# Fitting a minibinder to a polyketide cyclase family protein

The surface this binder covers is mostly beta strand, with a few loop residues alongside, and it mixes charged, aromatic and small nonpolar side chains. It belongs to a protein of the polyketide cyclase / dehydrase and lipid transport family from Actinoalloteichus hymeniacidonis.

Target sequence: MSAVARVPALWMSEVGGHQTDVWVSAAKRMDGWRVRIEGGHLVAGIVSAEVFPADALELSTAVGSGGRLVVAGRHLGEHRAVRVDRPAYDLEIAMLAGGDLLGRWLVRPEFLATLAGLLRRAASALDAREATT

Starting design, a 92-residue minibinder: MEELKEKARKVVLEEVEKALPGVEVEVTKAVAYKDEEGEPIIRVIIRVPADGSIIAVVWKVEFNQVFVTSSNKDLNVTALAEKLEEELKKLL

Co-folded model of the target and the binder:
């Protein structure tokens, strides 16, 4: 059973923010487990990226500390970077394919501890599952 | 999937009408497809004619995950997504 939860977010378009959610869950792949981060998108429906559990832990730390971090990720075998940054009040999450911005979400400060916890829990649950006898 | 899509469309419309009481809304798109990983997706788009706002609903059927994205200021999108997960699960 996957650890799945969401936090409220704004998907940022050219004309402003649209209310949505960001999800963090476990994703099974042929070569092991990943942490999947997904954001709602008015046009695309959703935009997703899968990162290694260790990178999800680094993202969790950056979310909690307000630091800037870019981690390598993938979706459907193609590179999709995940960037977190907090230049002002809200945390910014971006997903990029090369130089192309696929989506950008703002998460309000009151949800950052929850988001960091979701990332840490998803990464830690996958490690525990892989360590079974 | 076509039968599930039609049932999901009705559930989405009903829950949006409940979330926006007294507001006229219309379904402008309802599609079912599998993404590139083979995951079944149902997507329903609702328009509010009065102000032109959009409510986009994506249901990842296998995981029973619902994303709602909207410009409508009167809508609590997280609450709607949670309610839709509860109601759409009943179709499975």

All structures and binding changes here come from a computational model, and none is measured. Every mutation is in the binder, and each trial builds on the current lead, initially the starting design.

## Trial 1: p.Glu82Gln

Binder Glu82, in helix 2, only grazes target Arg6. Should we expect p.Glu82Gln to boost binding?

Prediction: No, expect about the same binding, so the current lead stays. Gln82 grazes Arg6 too, suggesting that the charge here contributes little.

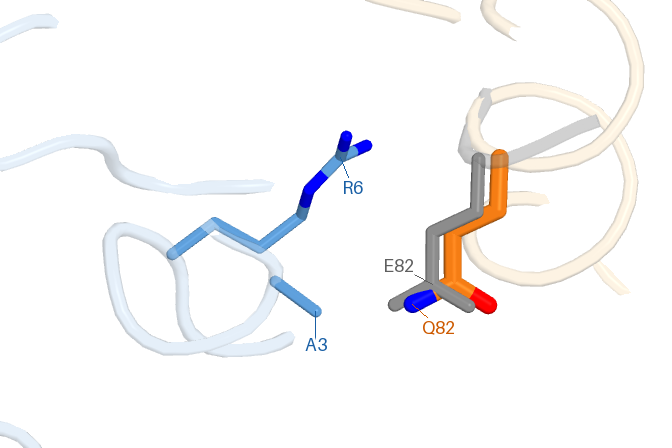
p.Glu82Gln near target Ala3 and Arg6, with the old side chain gray, the new one orange and target residues blue. The close-ups each come from a single predicted structure, whose polar contacts are dashed; the discussion ignores those that don't recur across predictions.

## Trial 2: p.Glu36Ser, p.Asn72Gly and p.Val77Asp

Binder Glu36 rests on target Leu76, loop residue Asn72 makes a backbone hydrogen bond to target Gln19, and Val77 in helix 2 lies against target Gln19 and Thr20. True or false: these mutations would cost binding?

Prediction: True, much binding is lost, and the set is dropped. Ser36 still reaches Leu76, but Gly72 lets go, Asp77 leaves Thr20, and binder Val68 loses its backbone bond to Thr20. Disturbing this strand contact may be the cause, though no mutation is isolated.

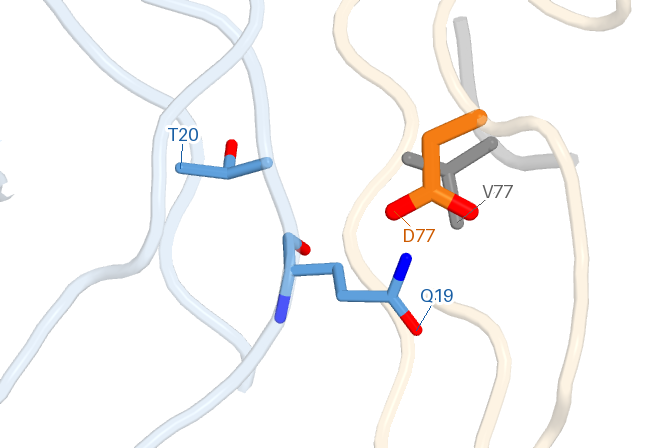
p.Val77Asp beside target Gln19 and Thr20.

## Trial 3: p.Lys60Asn

Binder Lys60, on strand 3, forms a salt bridge with target Glu38 and leans on target Ile46, close to the like charge of target Arg36. Does p.Lys60Asn give the target a stronger partner?

Prediction: No, a weaker one, which is set aside. Asn60 merely brushes Arg36. The salt bridge and packing that a long, positive side chain supplies apparently outweigh any repulsion.

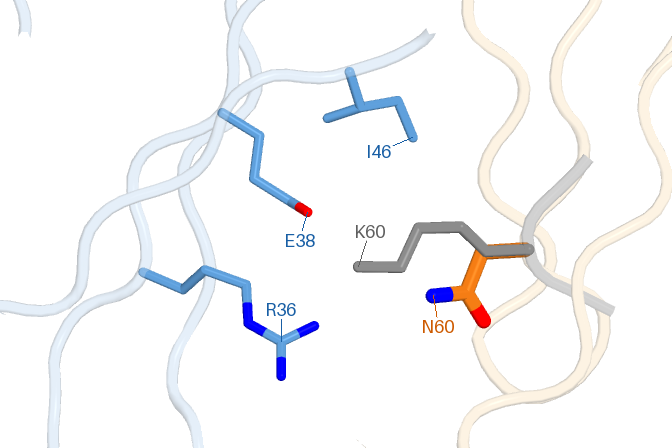
p.Lys60Asn with target Arg36, Glu38 and Ile46.

## Trial 4: p.Lys60Glu, p.Phe67Thr, p.Glu82Ala and p.Glu85Asp

Binder Lys60 pairs with target Glu38, and Phe67 on strand 4 covers target Trp23, Glu38, Gly39 and Ile46. In helix 2, Glu82 grazes target Arg6, while Glu85 pairs with it and touches Trp23. Does this set improve, impair or maintain binding?

Prediction: It likely impairs binding severely and is discarded. No reliable bound arrangement emerges. Placing an acid near Glu38 and removing the central aromatic ring are both plausible causes.

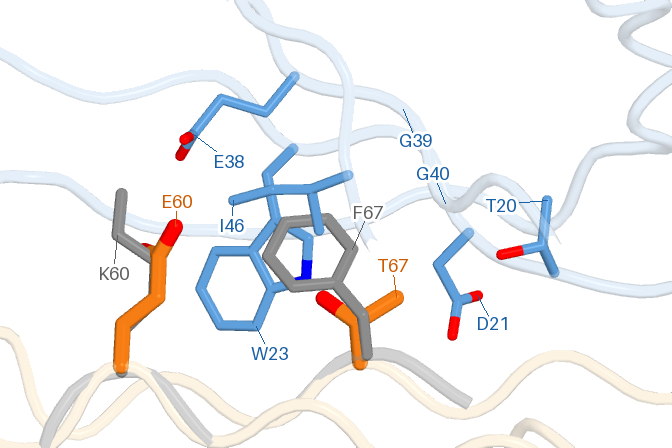
p.Phe67Thr and p.Lys60Glu, overlaid on the earlier design's pose, with target Trp23, Glu38 and Ile46.

## Trial 5: p.Glu39Pro, p.Leu75Phe, p.Ala81Ser and p.Glu85Asp

Binder Glu39 skims target Arg36, Leu75 makes a backbone bond to target Gln19, Ala81 skims target Arg6 and Asp21, and Glu85 contacts Arg6 and Trp23. Is this set likely to make the binder stickier?

Prediction: No, likely far less sticky, and it is dropped. Asp85 keeps the Arg6 salt bridge but leaves Trp23, and Phe75 loses the Gln19 bond. Binder Glu37 also loses its salt bridge to target Arg36, perhaps because proline in strand 2 reshapes the adjoining loop.

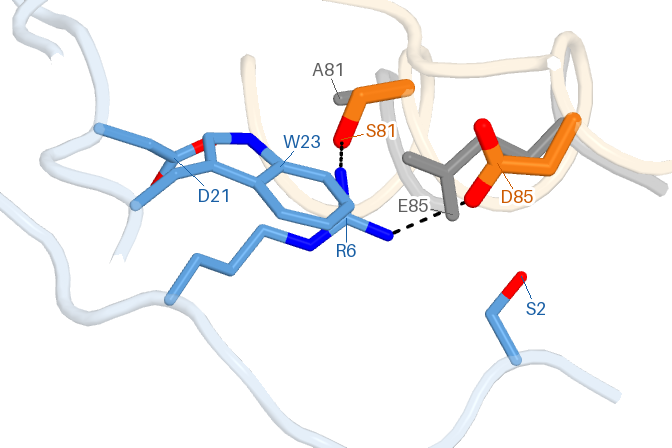
p.Glu85Asp and p.Ala81Ser near target Arg6, Asp21 and Trp23.

## Trial 6: p.Glu36Gln

Binder Glu36 sits in a loop against target Leu76. Should we expect p.Glu36Gln to boost binding?

Prediction: No, expect little change, and the current lead stands. Gln36 rests on Leu76 just as well, so this contact seems not to need a charge.

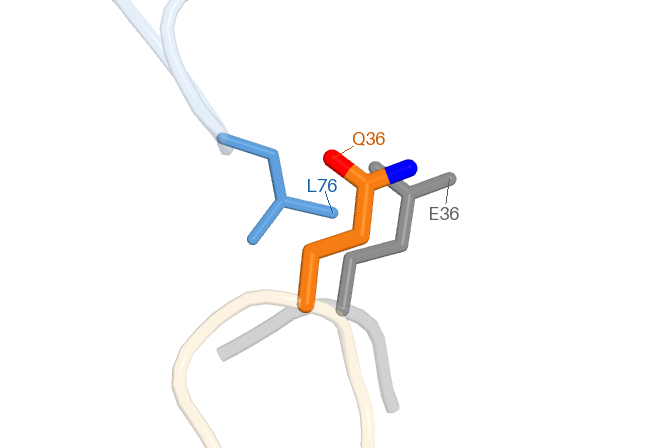
p.Glu36Gln beside target Leu76.

## Trial 7: p.Glu39Asp, p.Val66Thr, p.Ala81Phe and p.Glu85Asp

Binder Glu39 lightly touches target Arg36, Val66 and Ala81 lightly touch target Arg6, and Glu85 forms a salt bridge with Arg6. True or false: these mutations would cost binding?

Prediction: True, binding is lost, and the set is not kept. Phe81 settles against target Arg6 and Trp23, but Asp85 disengages and binder Thr78 loses its hydrogen bond to target Asp21. The bulky ring may displace helix 2.

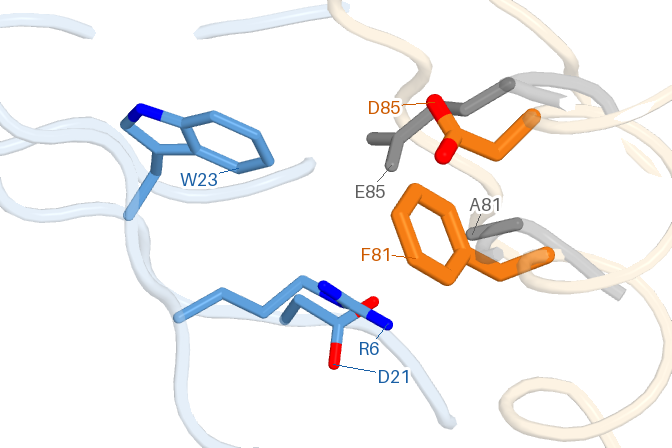
p.Ala81Phe and p.Glu85Asp with target Arg6, Asp21 and Trp23.

## Trial 8: p.Thr69Leu

Binder Thr69, on strand 4, hydrogen-bonds to target Thr20 and the backbone of target His41, and packs against both and Leu42. Does p.Thr69Leu give the target a stronger partner?

Prediction: Yes, a stronger partner, which becomes the current lead. Leu69 gives up those hydrogen bonds but extends its packing to target Trp11, His18 and Gly40, and filling this space probably repays the loss. Elsewhere, binder Gln65 gains a hydrogen bond to target Glu38, while binder Leu75 loses its bond to Gln19.

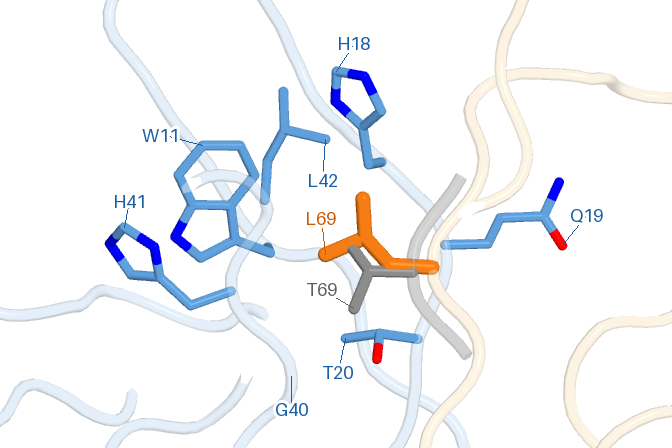
p.Thr69Leu among target Trp11, His18, Thr20, Gly40, His41 and Leu42.

## Trial 9: p.Val77Gly

Binder Val77 lies against target Gln19 and Thr20. Does p.Val77Gly improve, impair or maintain binding?

Prediction: It likely impairs binding, so valine stays. Gly77 makes a backbone bond to Gln19 but offers no side chain to pack, and the Gln65 bond to target Glu38 disappears. Glycine may also loosen the helix.

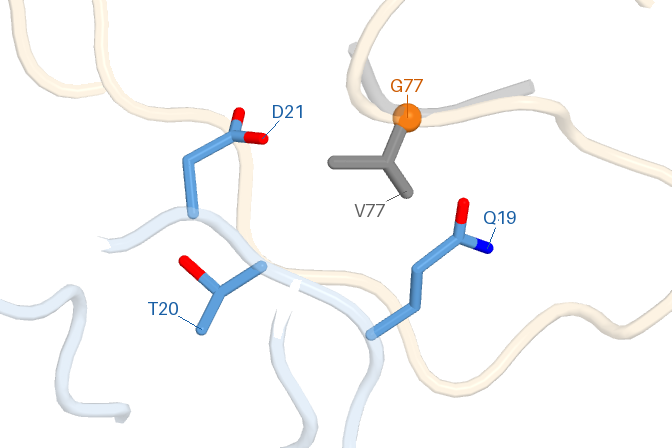
p.Val77Gly near target Gln19, Thr20 and Asp21.

## Trial 10: p.Phe63Tyr, p.Gln65Leu, p.Ser70Thr and p.Glu85Ile

Binder Phe63 brushes target Arg36, and Gln65 on strand 4 touches target Trp23 and bonds to Glu38. Ser70 pairs backbone to backbone with target Gln19, and Glu85 contacts target Arg6 and Trp23. Is this set likely to make the binder stickier?

Prediction: No, likely much less sticky, and it is rejected. Tyr63 and Thr70 preserve the old contacts, but Leu65 cannot bond to Glu38, nor Ile85 pair with Arg6. Those polar losses are the likely cost, even though binder Glu82 picks up a salt bridge to Arg6.

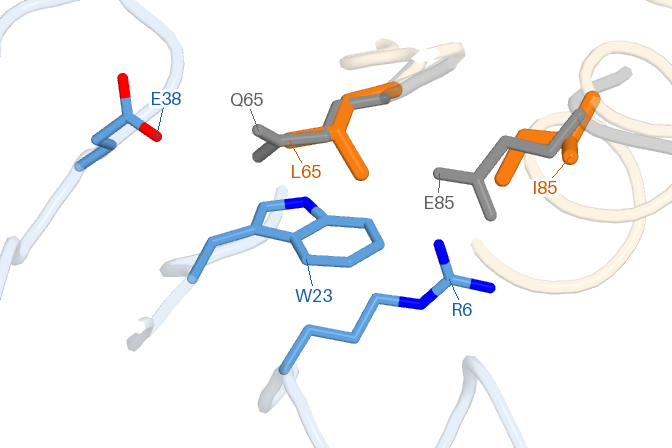
p.Gln65Leu and p.Glu85Ile with target Arg6, Trp23 and Glu38.

## Trial 11: p.Gln65Leu

Binder Gln65 lies on target Trp23 and hydrogen-bonds to target Glu38. Should we expect p.Gln65Leu alone to boost binding?

Prediction: No, expect a steep decline, so the current lead stays. Leu65 still touches Trp23, but the Glu38 bond is gone and the binder shifts position. This site seems to need a polar tip, and this mutation could account for much of the previous trial's loss.

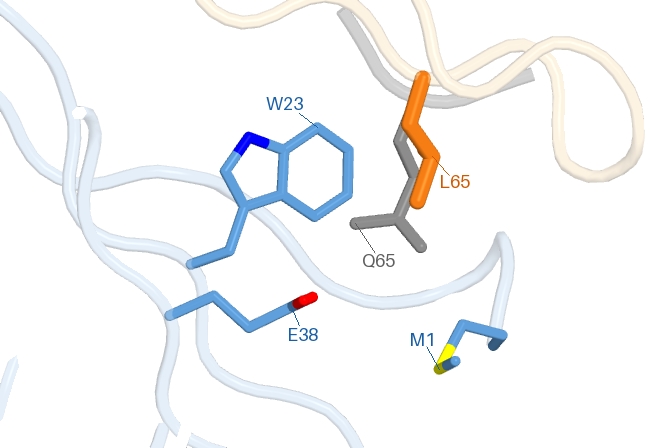
p.Gln65Leu near target Met1, Trp23 and Glu38.

## Trial 12: p.Phe67Ile, p.Val68Phe, p.Leu69Ile and p.Ala81Leu

Binder Phe67 covers the patch around target Trp23 and Ile46, Val68 makes a backbone bond to target Thr20, and Leu69 fills the space by target Trp11 and His41. Ala81 skims target Arg6 and Asp21. True or false: these mutations would cost binding?

Prediction: True, the loss is large, and the set is discarded. The model finds no dependable way for the proteins to meet. All the new residues are hydrophobic, so shape probably matters along strand 4, though the blame cannot be divided.

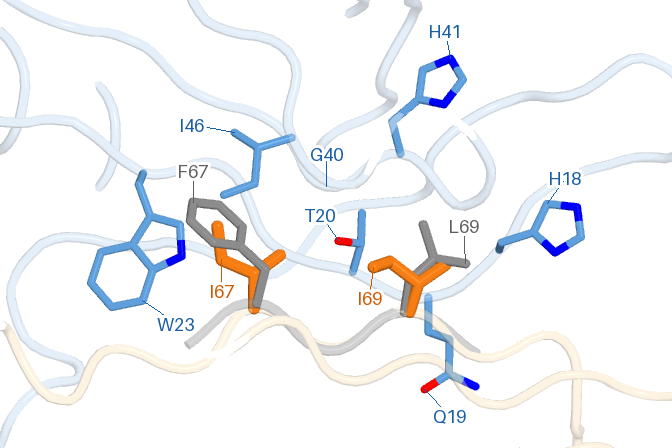
p.Leu69Ile and p.Phe67Ile with target His18, Thr20, Trp23, His41 and Ile46.

## Trial 13: p.Gln65Arg, p.Leu69Thr and p.Val77Ala

Binder Gln65 contacts target Trp23 and Glu38, Leu69 packs between target Trp11 and Leu42, and Val77 lies on target Gln19 and Thr20. Do these mutations give the target a stronger partner?

Prediction: Yes, a stronger partner, and the set enters the current lead. Arg65 stays on Trp23 and forms a salt bridge with Glu38. Thr69 recovers its bonds to target Thr20 and His41, while Ala77 both touches Gln19 and bonds to it through the backbone. The charge pair and a snugger helix may help, but none is tested alone, and the earlier single swap favored leucine at 69.

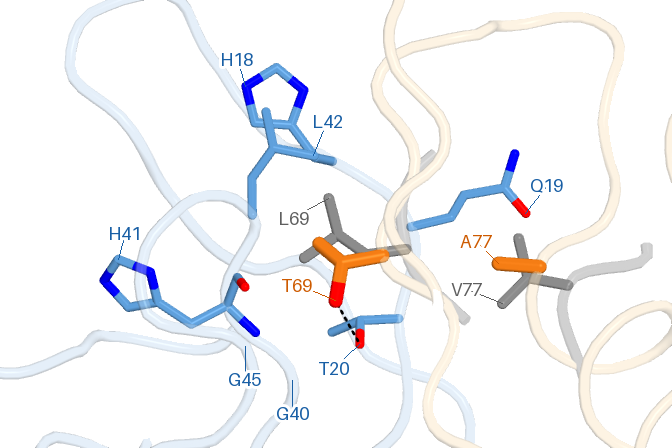
p.Leu69Thr and p.Val77Ala with target Gln19, Thr20, His41 and Leu42.

## Trial 14: p.Val31Lys

Binder Val31, on strand 1, makes no lasting contact with the target. Does p.Val31Lys improve, impair or maintain binding?

Prediction: It likely maintains binding and is not adopted. Lys31 also stays clear of the target, so its charge presumably finds no partner there.

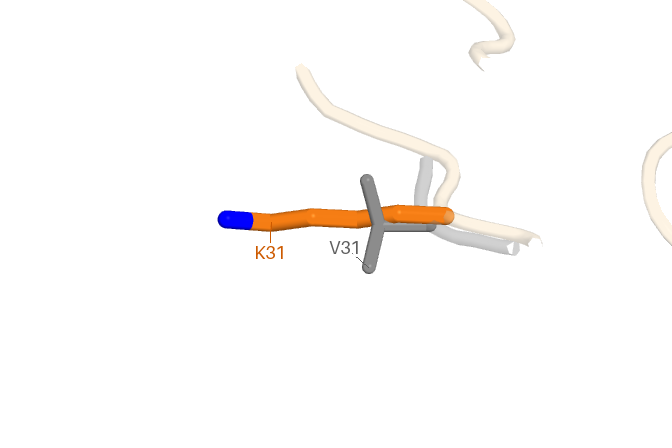
p.Val31Lys, with no target residue close enough to draw.

## Trial 15: p.Ile46Val

The binder's own Ile46, on strand 2, lies off the interface. Is p.Ile46Val likely to make the binder stickier?

Prediction: No, likely unchanged, so isoleucine stays. Val46 is equally uninvolved, and both side chains suit a beta strand.

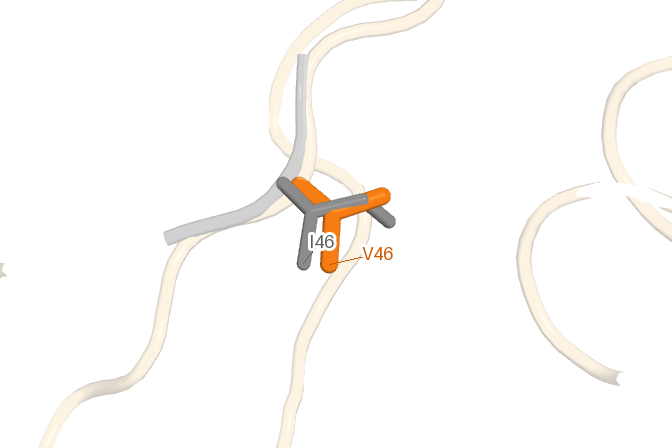
Binder p.Ile46Val, with no target residue in drawing range.

## Trial 16: p.Glu17Arg

Binder Glu17, in helix 1, has no steady hold on the target. Should we expect p.Glu17Arg to boost binding?

Prediction: No, expect no real change, and the current lead stands. Arg17 gains no contact, so the charge reversal is probably too remote to matter.

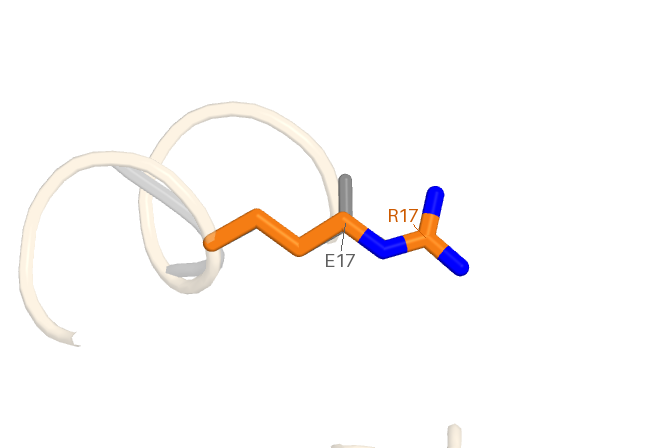
p.Glu17Arg, with no target residue near enough to show.

## Trial 17: p.Lys34Leu, p.Val58Thr, p.Ser71Thr and p.Glu82Gln

Binder Lys34 is off the interface, Val58 on strand 3 rests on target Gly45 and Ile46, loop residue Ser71 touches target His18, and Glu82 grazes target Arg6. True or false: these mutations would cost binding?

Prediction: False, binding is gained, and all are carried forward. Thr71 reaches target Leu42 as well as His18, while the other substitutions leave their contacts as they were. Binder Glu36 gains a hydrogen bond to target His75, and Phe67 takes over from Thr69 against target Gly40. Threonine's extra methyl at 71 may contribute, but the credit belongs to the set.

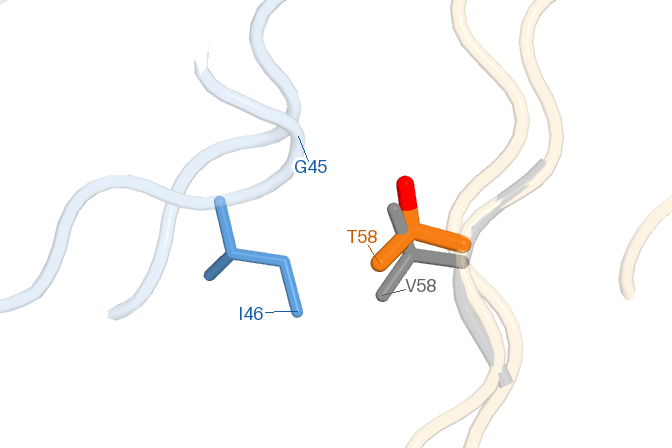
p.Val58Thr against target Gly45 and Ile46.

## Trial 18: p.Glu36Lys, p.Glu37Arg, p.Lys60Tyr and p.Ser70Lys

Binder Glu36 bonds to target His75, and Glu37 pairs with target Arg36 near the like charge of Glu50. Lys60 pairs with target Glu38, and Ser70 shares a backbone bond with target Gln19. Does this set give the target a stronger partner?

Prediction: No, a far weaker one, which is dropped. Lys70 keeps the backbone bond, but Lys36 loses His75, and Tyr60 offers Glu38 only a hydrogen bond. Arg37 pairs with Glu50 yet sits near target Arg29 and Arg36. Repulsion and the loss of the original salt bridges probably outweigh the new pairing.

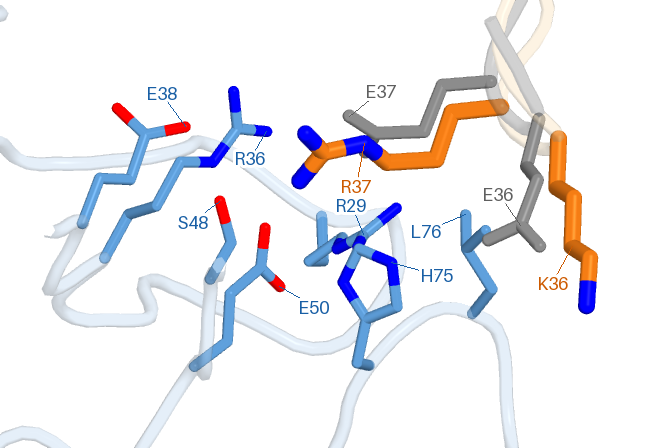
p.Glu37Arg and p.Glu36Lys with target Arg29, Arg36, Glu50, His75 and Leu76.

## The final design

The best design comes from trial 17, and its predicted binding is far better than the starting design's, with a confidently modelled interface. It carries p.Lys34Leu, p.Val58Thr, p.Gln65Arg, p.Ser71Thr, p.Val77Ala and p.Glu82Gln, with position 69 back at threonine.

Final sequence: MEELKEKARKVVLEEVEKALPGVEVEVTKAVAYLDEEGEPIIRVIIRVPADGSIIAVTWKVEFNRVFVTSTNKDLNATALAQKLEEELKKLL

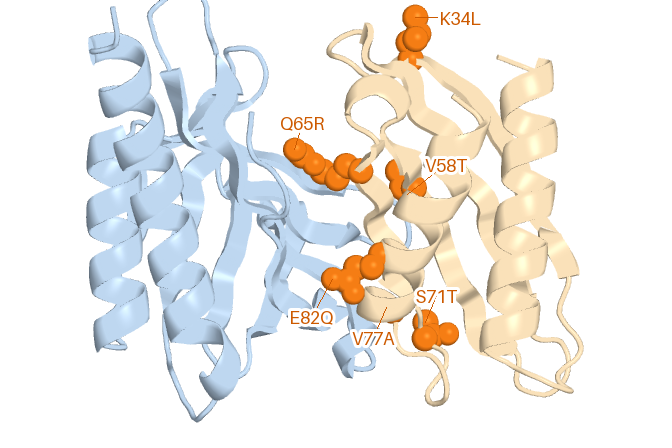
The final complex, with the target pale blue, the binder pale orange and side chains that differ from the start as orange spheres.

## What this target wants from a binder

The predictions favor an interface built on binder strand 4. Val68 and Ser70 make backbone bonds to target Thr20 and Gln19, and Phe67 spreads over the patch between target Trp23 and Ile46. Position 69 accepts leucine for packing or threonine for hydrogen bonds.

Around this core, they favor long, positive side chains at binder 60 and 65 facing target Glu38, and glutamates at 37 and 85 facing target Arg36 and Arg6. Alanine or valine at 77 suits target Gln19, with binder Thr78 bonding to target Asp21. Several of these preferences rest on combined mutations or on modelled contacts alone.

The predictions argue against asparagine at 60, leucine at 65 and glycine at 77, each tested singly. More tentatively, they warn against replacing Phe67, adding bulk at 81 or making the loop at 36 and 37 positive.